# Reading an Antibody Interface on Carbon Monoxide Dehydrogenase

The target is carbon monoxide dehydrogenase from Bacillales, perhaps one domain of it. The site poses a mixed chemical problem: acids (E66, D67, D92) sit close to bases (R64, K90, K105), with the aromatic ring of Y73 among them. A binder has to match charges, cover greasy surface and satisfy exposed strand and loop backbone, all at once.

The binder is an antibody Fv. HC marks its heavy chain and LC its light chain, each numbered sequentially; residues without a prefix belong to the target. Structures and outcomes alike are computed, and no measurement has confirmed which way any change shifts binding.

Target: MKLNGAAKFNVDVNKIWDSLHDEEILQKVIPGCQQLTLNENGEYDVILKLGVAAVKGEYIGKVRLEDIDKPNYYILHVEGSGNPGHVAAKMDCHLSQIDSGCSLKWQCDAVVGGTIASVGNRVLSGVAKFLADKFFKDIQKTIKTSV

Starting design, the first incumbent: VH: DVQLQESGPSLVKPSQTLSLTCSVTGDLVSGDAWSWIRKFPGNRLEYMGFVNYFGEAYYNPSLKSRISITRDTSKNQYYLDLNSVTTEDTATYYCANRDKNYWGQGTLVTVSA VL: DIVLTQSPATLSVTPGNSVSLSCRASQSIGKGLHWYQQKSHESPRLLIKYANQLQSGIPSRFSGSGSGTDFTLSINSVETEDFGMYFCQQNRQSSRTFGGGTKLEIK

Predicted starting complex, target first:
Amino acid sequence: MKLNGAAKFNVDVNKIWDSLHDEEILQKVIPGCQQLTLNENGEYDVILKLGVAAVKGEYIGKVRLEDIDKPNYYILHVEGSGNPGHVAAKMDCHLSQIDSGCSLKWQCDAVVGGTIASVGNRVLSGVAKFLADKFFKDIQKTIKTSV
Amino acid sequence: DVQLQESGPSLVKPSQTLSLTCSVTGDLVSGDAWSWIRKFPGNRLEYMGFVNYFGEAYYNPSLKSRISITRDTSKNQYYLDLNSVTTEDTATYYCANRDKNYWGQGTLVTVSA
Amino acid sequence: DIVLTQSPATLSVTPGNSVSLSCRASQSIGKGLHWYQQKSHESPRLLIKYANQLQSGIPSRFSGSGSGTDFTLSINSVETEDFGMYFCQQNRQSSRTFGGGTKLEIK
Repeated sequence: MKLNGAAKFNVDVNKIWDSLHDEEILQKVIPGCQQLTLNENGEYDVILKLGVAAVKGEYIGKVRLEDIDKPNYYILHVEGSGNPGHVAAKMDCHLSQIDSGCSLKWQCDAVVGGTIASVGNRVLSGVAKFLADKFFKDIQKTIKTSV
Repeated sequence: DVQLQESGPSLVKPSQTLSLTCSVTGDLVSGDAWSWIRKFPGNRLEYMGFVNYFGEAYYNPSLKSRISITRDTSKNQYYLDLNSVTTEDTATYYCANRDKNYWGQGTLVTVSA
Repeated sequence: DIVLTQSPATLSVTPGNSVSLSCRASQSIGKGLHWYQQKSHESPRLLIKYANQLQSGIPSRFSGSGSGTDFTLSINSVETEDFGMYFCQQNRQSSRTFGGGTKLEIK
């Protein structure tokens, strides 16, 4: 399943970069995040509780950053599993400075299995785009309320 | 089935620009990320860089001042330009998919006066 | 920048014996290490992703281990087709640095 999107922020690219790598901010903005812990392998262990009907359930997973080129680029790897199913996703994130702040473009390639896979790729892509859009919206909201 | 093929000159003079083409069949260049890698005499590999899904390129810092990686999605090709070459740039050059195990067969480029 | 140091530079082995190849990173890369094989006159071939994920079509005699800075590629009961160069590569940073390689040769 492949999807893409974009976000724009009213803040400098370095501020967005720092926020996307801040554990406290990530725990607040990752949809359904119950726990986010950096482990000794440089990966985040995560516990999620999603309320979106098509993917509703509890998940445990790992998040890893790769191909880092600060402040402009990284790849986000997500692996997750729970009773509803499992997901493996890779997201390319490109950040650039623009006159009004920062522009972010992302592309995601995901493989989904188990019970949630029966929902179909069209529905799953819609849910994934909704969660990604919410994540970036909440990032900007959190940055604006922080000093 | 995906095939990658390097093409370009086998001999380049010092101070010139080395220009190579990778032709891709069986997959779309626009839908993926694509790399250039080179192997020096003595069997050392160097990752040169890649162009991503959006057409943005990312380079090895050691080459950043003189490398360009671009693509042409209408021809289903992507390119390497390496400026101001020296004899130390003599190598076998490979195109490859960044994330999947698809490689070209490689092309030897010799930099010599 | 992340530097990968492979050792030994050359490893001579009799077919049927087992070997281990080392790769050490200059800073932690988690499990962001991949292993490639390159035989004479061939393109590199991906063996293992993310330290220990054996790729499809690669014989089960290959395995990988490690995390952080210390990584090992193991070949159980080396076969004659296994001789060639072995490289580690990191993907923690976009530079995707390769190690210097280990030559596996017949003894």

## 1. HC F54→S with LC S94→K

Q: HC F54 packs on K105, W106 and Q107. LC S94 packs on D67, and its backbone pairs with that of I68. True or false: relative to the incumbent, this double replacement would favor binding to the target?

A: False; it is predicted to disfavor binding, by a wide margin, so the incumbent stays. Neither new side chain settles into a reliable position. Serine is too small to cover what phenylalanine covers, which may be part of the loss, but the two replacements can't be separated.

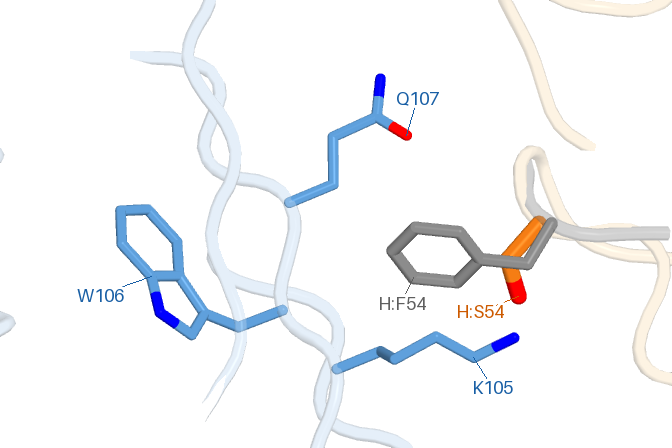
HC F54→S laid onto the earlier pose, with target K105, W106 and Q107; the old side chain is gray, the new one orange and the target blue. The close-ups each come from a single predicted structure, whose polar contacts are dashed; only those that persist from model to model count as bonds in the text.

## 2. HC Y53→L with LC R96→P

Q: HC Y53 packs on D92 and Q107, while LC R96 forms a salt bridge with D67. Will the pair of replacements let the binder engage the target more strongly?

A: No, less strongly, according to the prediction, and the incumbent stays. The model gives no dependable placement for either residue. Proline carries no charge to answer D67, a plausible cost, though leucine's share is unknown.

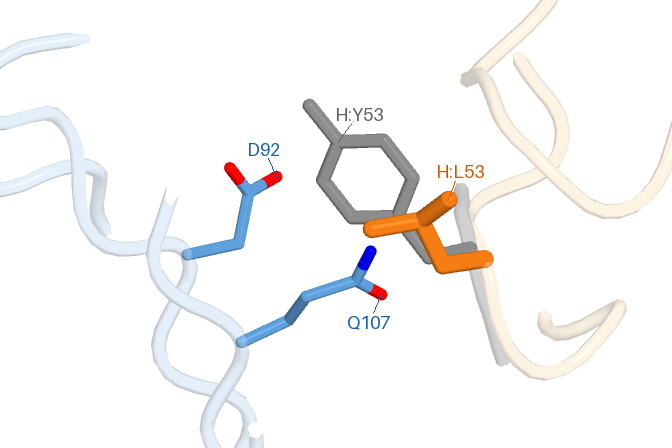
HC Y53→L laid onto the earlier pose, with target D92 and Q107.

## 3. HC G31→A with HC D99→G

Q: HC G31 hydrogen-bonds to K2 through its own backbone, and HC D99 forms a salt bridge with K90. When comparing with the incumbent, has this mutant improved binding to the target?

A: No, predicted binding declines sharply; the incumbent stays. Contacts at both positions become uncertain. Glycine has no side chain with which to pair K90, so the lost charge is a likely contributor, but alanine is not cleared of blame.

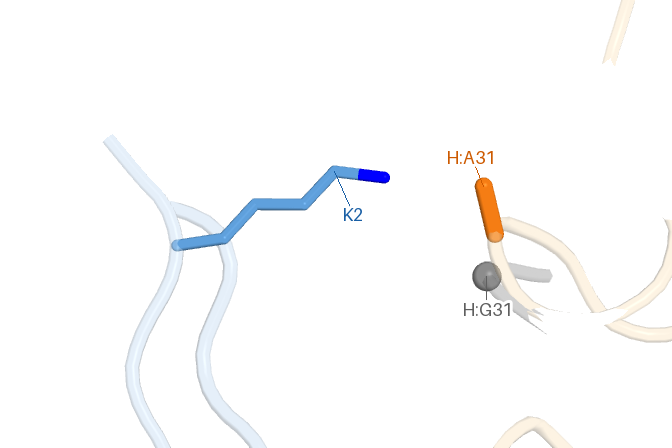
HC G31→A laid onto the earlier pose, with target K2.

## 4. HC R98→Q with LC R92→Y

Q: HC R98 bridges to D92 and hydrogen-bonds to Y73, though it also sits near the like-charged K90. LC R92 packs on I68, its side chain bonds to the backbone of L65, and its backbone pairs with D67 and I68. Does the double replacement strengthen how the binder holds onto the target?

A: No, binding is predicted to get much weaker, and the incumbent stays. Neither residue can be placed with confidence. Glutamine is neutral and can't keep the salt bridge to D92, which may matter; tyrosine's effect remains unseparated.

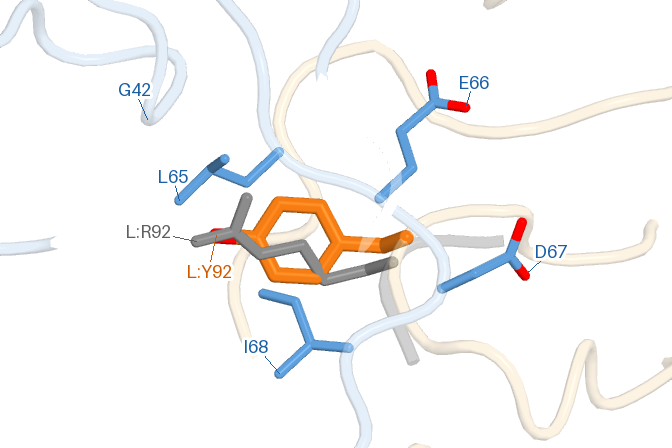
LC R92→Y laid onto the earlier pose, with target G42, L65, E66, D67 and I68.

## 5. LC K31→D with LC N91→S

Q: LC K31 only grazes N41. LC N91 packs on E66 and hydrogen-bonds to it, and its backbone pairs with that of D67. Would these replacements make the binder better?

A: Probably, yes: the mutant is predicted to bind better and becomes the incumbent. LC D31 now packs on R64 and forms a salt bridge with it, despite lying near the like-charged E43. LC S91 keeps all the contacts of the old asparagine. Elsewhere, HC F54 reaches H94 and HC R98 gains a salt bridge with D67. The new charge pair at R64 is the clearest candidate reason, though the replacements arrive together.

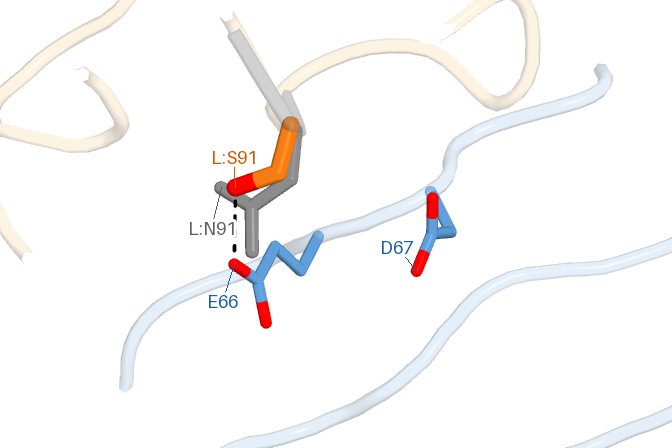
LC N91→S, with target E66 and D67.

## 6. LC S94→Y with LC R96→I

Q: LC S94 still packs on D67 and pairs with the backbone of I68; LC R96 still packs on D67 and bridges to it. True or false: relative to the incumbent, this mutant would favor binding to the target?

A: False; it is predicted to disfavor binding heavily, and the incumbent stays. The positions of both new side chains are unclear. Isoleucine can't offer D67 a positive charge, a possible reason, but tyrosine's bulk changes at the same time.

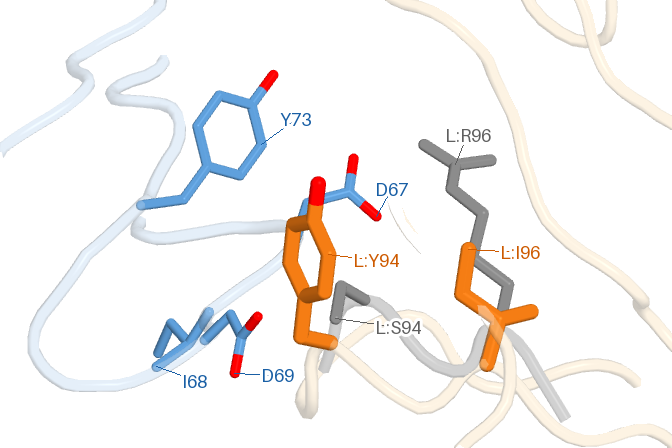
LC S94→Y and LC R96→I laid onto the earlier pose, with target D67, I68, D69 and Y73.

## 7. LC R92→K

Q: LC R92 packs on I68, bonds through its side chain to the backbone of L65, and pairs through its backbone with D67 and I68. Will lysine, on its own, let the binder engage the target more strongly?

A: No, far less strongly, by the prediction; the incumbent stays. Lysine's contacts can't be assigned reliably. It keeps the positive charge, so charge alone does not appear to be what counts here. The contacts don't explain why the loss is so large.

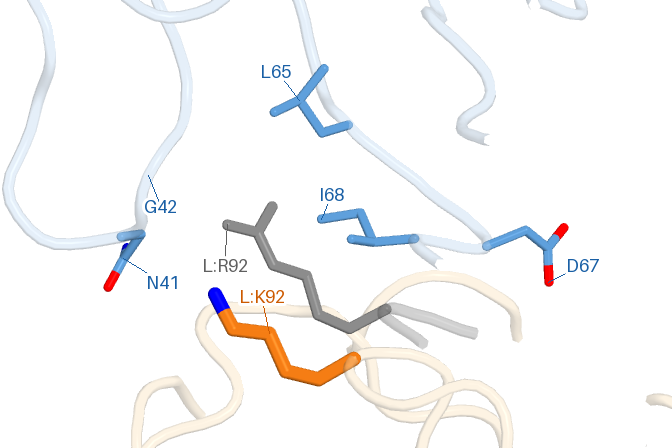
LC R92→K laid onto the earlier pose, with target N41, G42, L65, D67 and I68.

## 8. HC R98→S

Q: HC R98 now bridges to both D67 and D92 and hydrogen-bonds to Y73, with K90 still an unfavorable neighbor. When comparing with the incumbent, has this single replacement improved binding?

A: No, binding is predicted to decline greatly, and the incumbent stays. No trustworthy position emerges for the serine. It is short and uncharged, so losing the pairing with two acids is the likely reason.

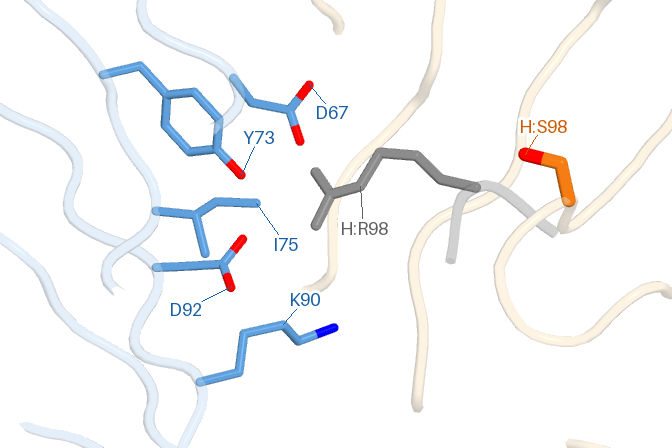
HC R98→S laid onto the earlier pose, with target D67, Y73, I75, K90 and D92.

## 9. HC F50→G with LC S28→D

Q: HC F50 packs on Y73, while LC S28 touches E40 and N41 only lightly. Does this mutant hold onto the target more firmly?

A: No, its grip is predicted to weaken considerably; the incumbent stays. Neither replacement has a clear modelled contact. Glycine removes the aromatic ring facing Y73, and that may be costly, but an added acid near E40 could also hurt.

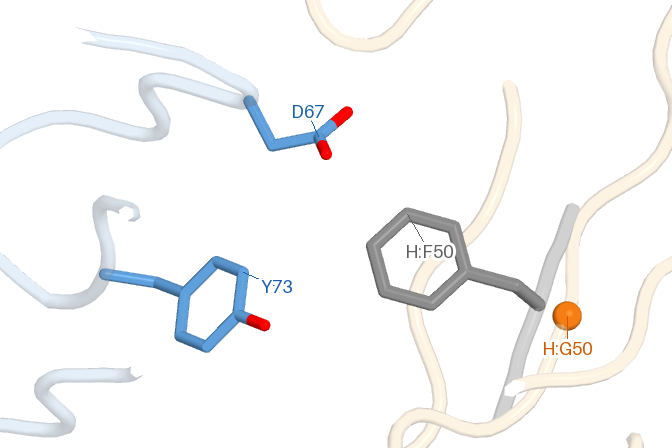
HC F50→G laid onto the earlier pose, with target D67 and Y73.

## 10. LC D31→Y

Q: LC D31 packs on R64 and forms a salt bridge with it, close to the like-charged E43. Would tyrosine here make the binder better?

A: Probably not; it looks much worse in the prediction, and the incumbent stays. Tyrosine's resting place is unresolved. Being neutral, it can't replace the salt bridge to R64, the simplest explanation for the loss.

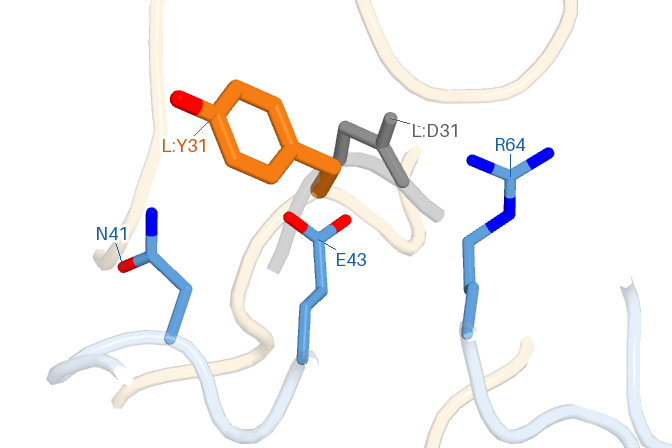
LC D31→Y laid onto the earlier pose, with target N41, E43 and R64.

## 11. LC S28→T with LC S91→W

Q: LC S28 lightly touches E40 and N41. LC S91 packs on E66 and hydrogen-bonds to it, and its backbone pairs with D67. True or false: relative to the incumbent, these replacements would favor binding?

A: False; they are predicted to disfavor it strongly, so the incumbent stays. The model is unsure of both new contacts. Tryptophan is far larger than serine and may not fit, though threonine changes alongside it.

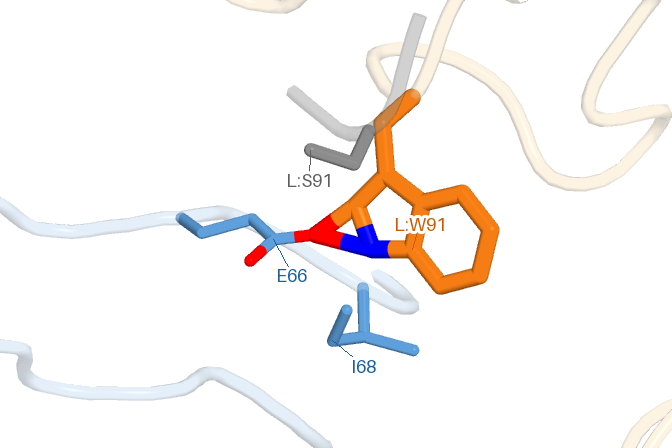
LC S91→W, with target E66 and I68.

## 12. LC S94→I

Q: LC S94 packs on D67 and pairs through its backbone with I68. Will isoleucine, alone, let the binder engage the target more strongly?

A: Yes, more strongly, the prediction says, and this mutant is the new incumbent. LC I94 keeps the backbone pairing and packs on D67, D69 and Y73. That wider nonpolar contact probably outweighs what disappears elsewhere: HC Y53's hydrogen bond to K90, HC Y58's packing on D69 and HC R98's bridge to D67.

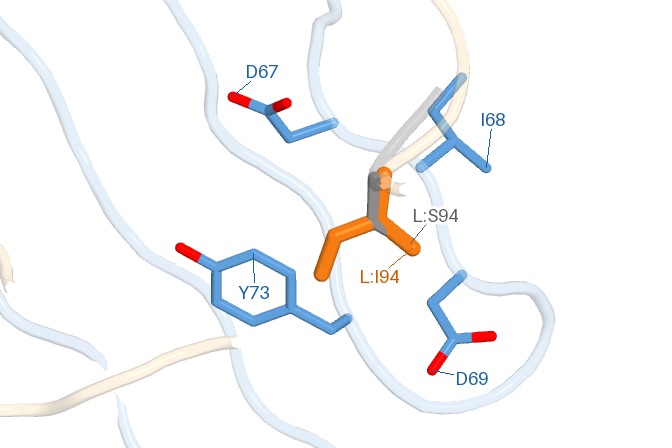
LC S94→I, with target D67, I68, D69 and Y73.

## 13. HC Y53→I with LC R92→L

Q: HC Y53 now merely brushes K90, D92 and D109. LC R92 packs on I68 and pairs through its backbone with D67 and I68. When comparing with the incumbent, has this mutant improved binding?

A: Yes, binding is predicted to improve, and the mutant becomes the incumbent. HC I53 packs on K2 and D109, while LC L92 retains the listed contacts of the arginine. The firmer packing at HC 53 may help, but the two contributions can't be divided.

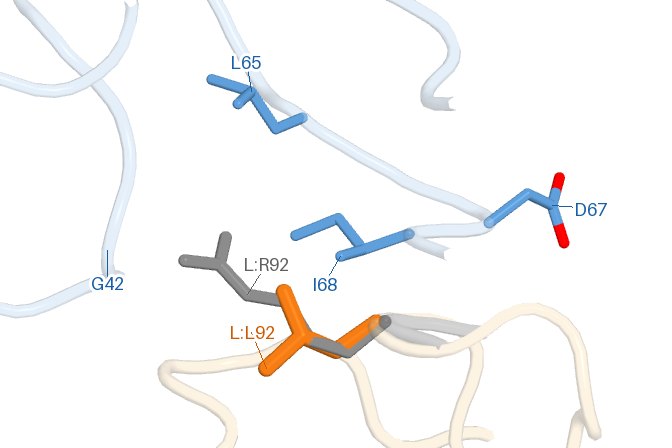
LC R92→L, with target G42, L65, D67 and I68.

## 14. HC Y58→A with LC L92→N

Q: HC Y58 packs on Y73. LC L92 packs on I68 and pairs through its backbone with D67 and I68. Does this double replacement strengthen the hold on the target?

A: No, binding is predicted to become far weaker, and the incumbent stays. Both new residues lack a well-defined modelled position. Alanine loses the aromatic ring that covers Y73 and asparagine is more polar than leucine; either could contribute.

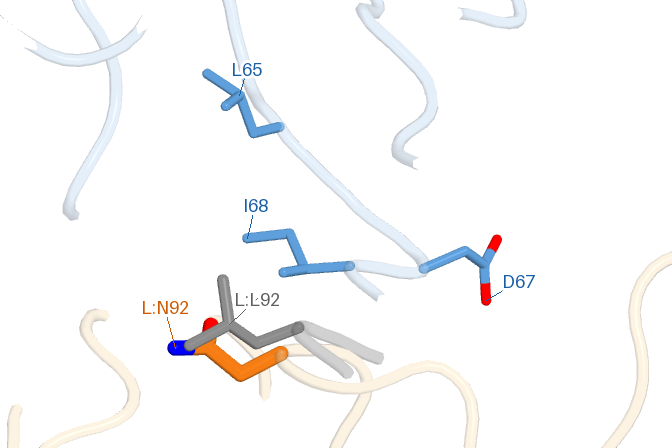
LC L92→N laid onto the earlier pose, with target L65, D67 and I68.

## The final design

The overall best is the mutant from trial 13, carrying HC Y53→I and LC K31→D, N91→S, R92→L and S94→I. It is predicted to bind far better than the starting design.

Final design: VH: DVQLQESGPSLVKPSQTLSLTCSVTGDLVSGDAWSWIRKFPGNRLEYMGFVNIFGEAYYNPSLKSRISITRDTSKNQYYLDLNSVTTEDTATYYCANRDKNYWGQGTLVTVSA VL: DIVLTQSPATLSVTPGNSVSLSCRASQSIGDGLHWYQQKSHESPRLLIKYANQLQSGIPSRFSGSGSGTDFTLSINSVETEDFGMYFCQQSLQISRTFGGGTKLEIK

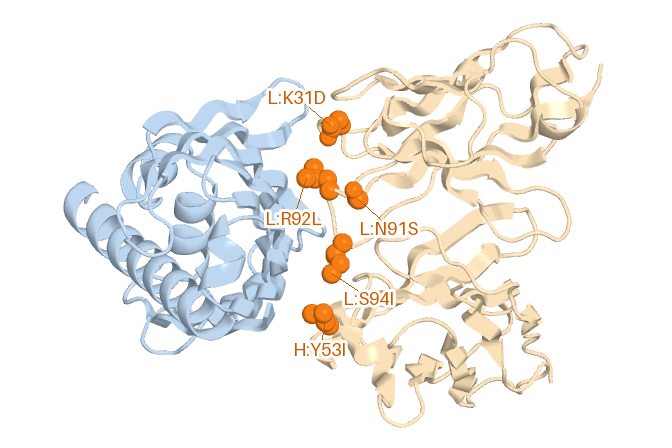
The whole final complex, with the target pale blue, the binder pale orange and the side chains that differ from the start as orange spheres.

## What this target wants from a binder

The predictions favor an acid at LC 31, facing R64: aspartate arrives in a winning pair, and replacing it alone with tyrosine costs a great deal. They also favor isoleucine at LC 94, a single replacement that helps by packing around D67, D69 and Y73.

At HC 98, keep arginine, since serine alone is much worse. Its role may shift, however: the final model shows it near K90 without its earlier salt bridges. HC D99 pairs with K90 and LC R96 with D67, so keeping those charges looks prudent, although both positions are tested only in pairs.

Aromatic residues at HC 50 and HC 58 cover Y73, and HC F54 packs on K2, Q107 and C108. Small replacements at all three accompany large losses, but never alone. Isoleucine at HC 53 and leucine at LC 92 succeed together; lysine at LC 92 fails by itself. At LC 91, serine sits in a winning pair and bulky tryptophan in a losing one.

In short, the predictions favor matching charges at R64, K90 and D67, and nonpolar cover around Y73 and I68. They advise against stripping away the arginine at HC 98 or the aspartate at LC 31, and suggest caution about trimming the heavy-chain aromatics.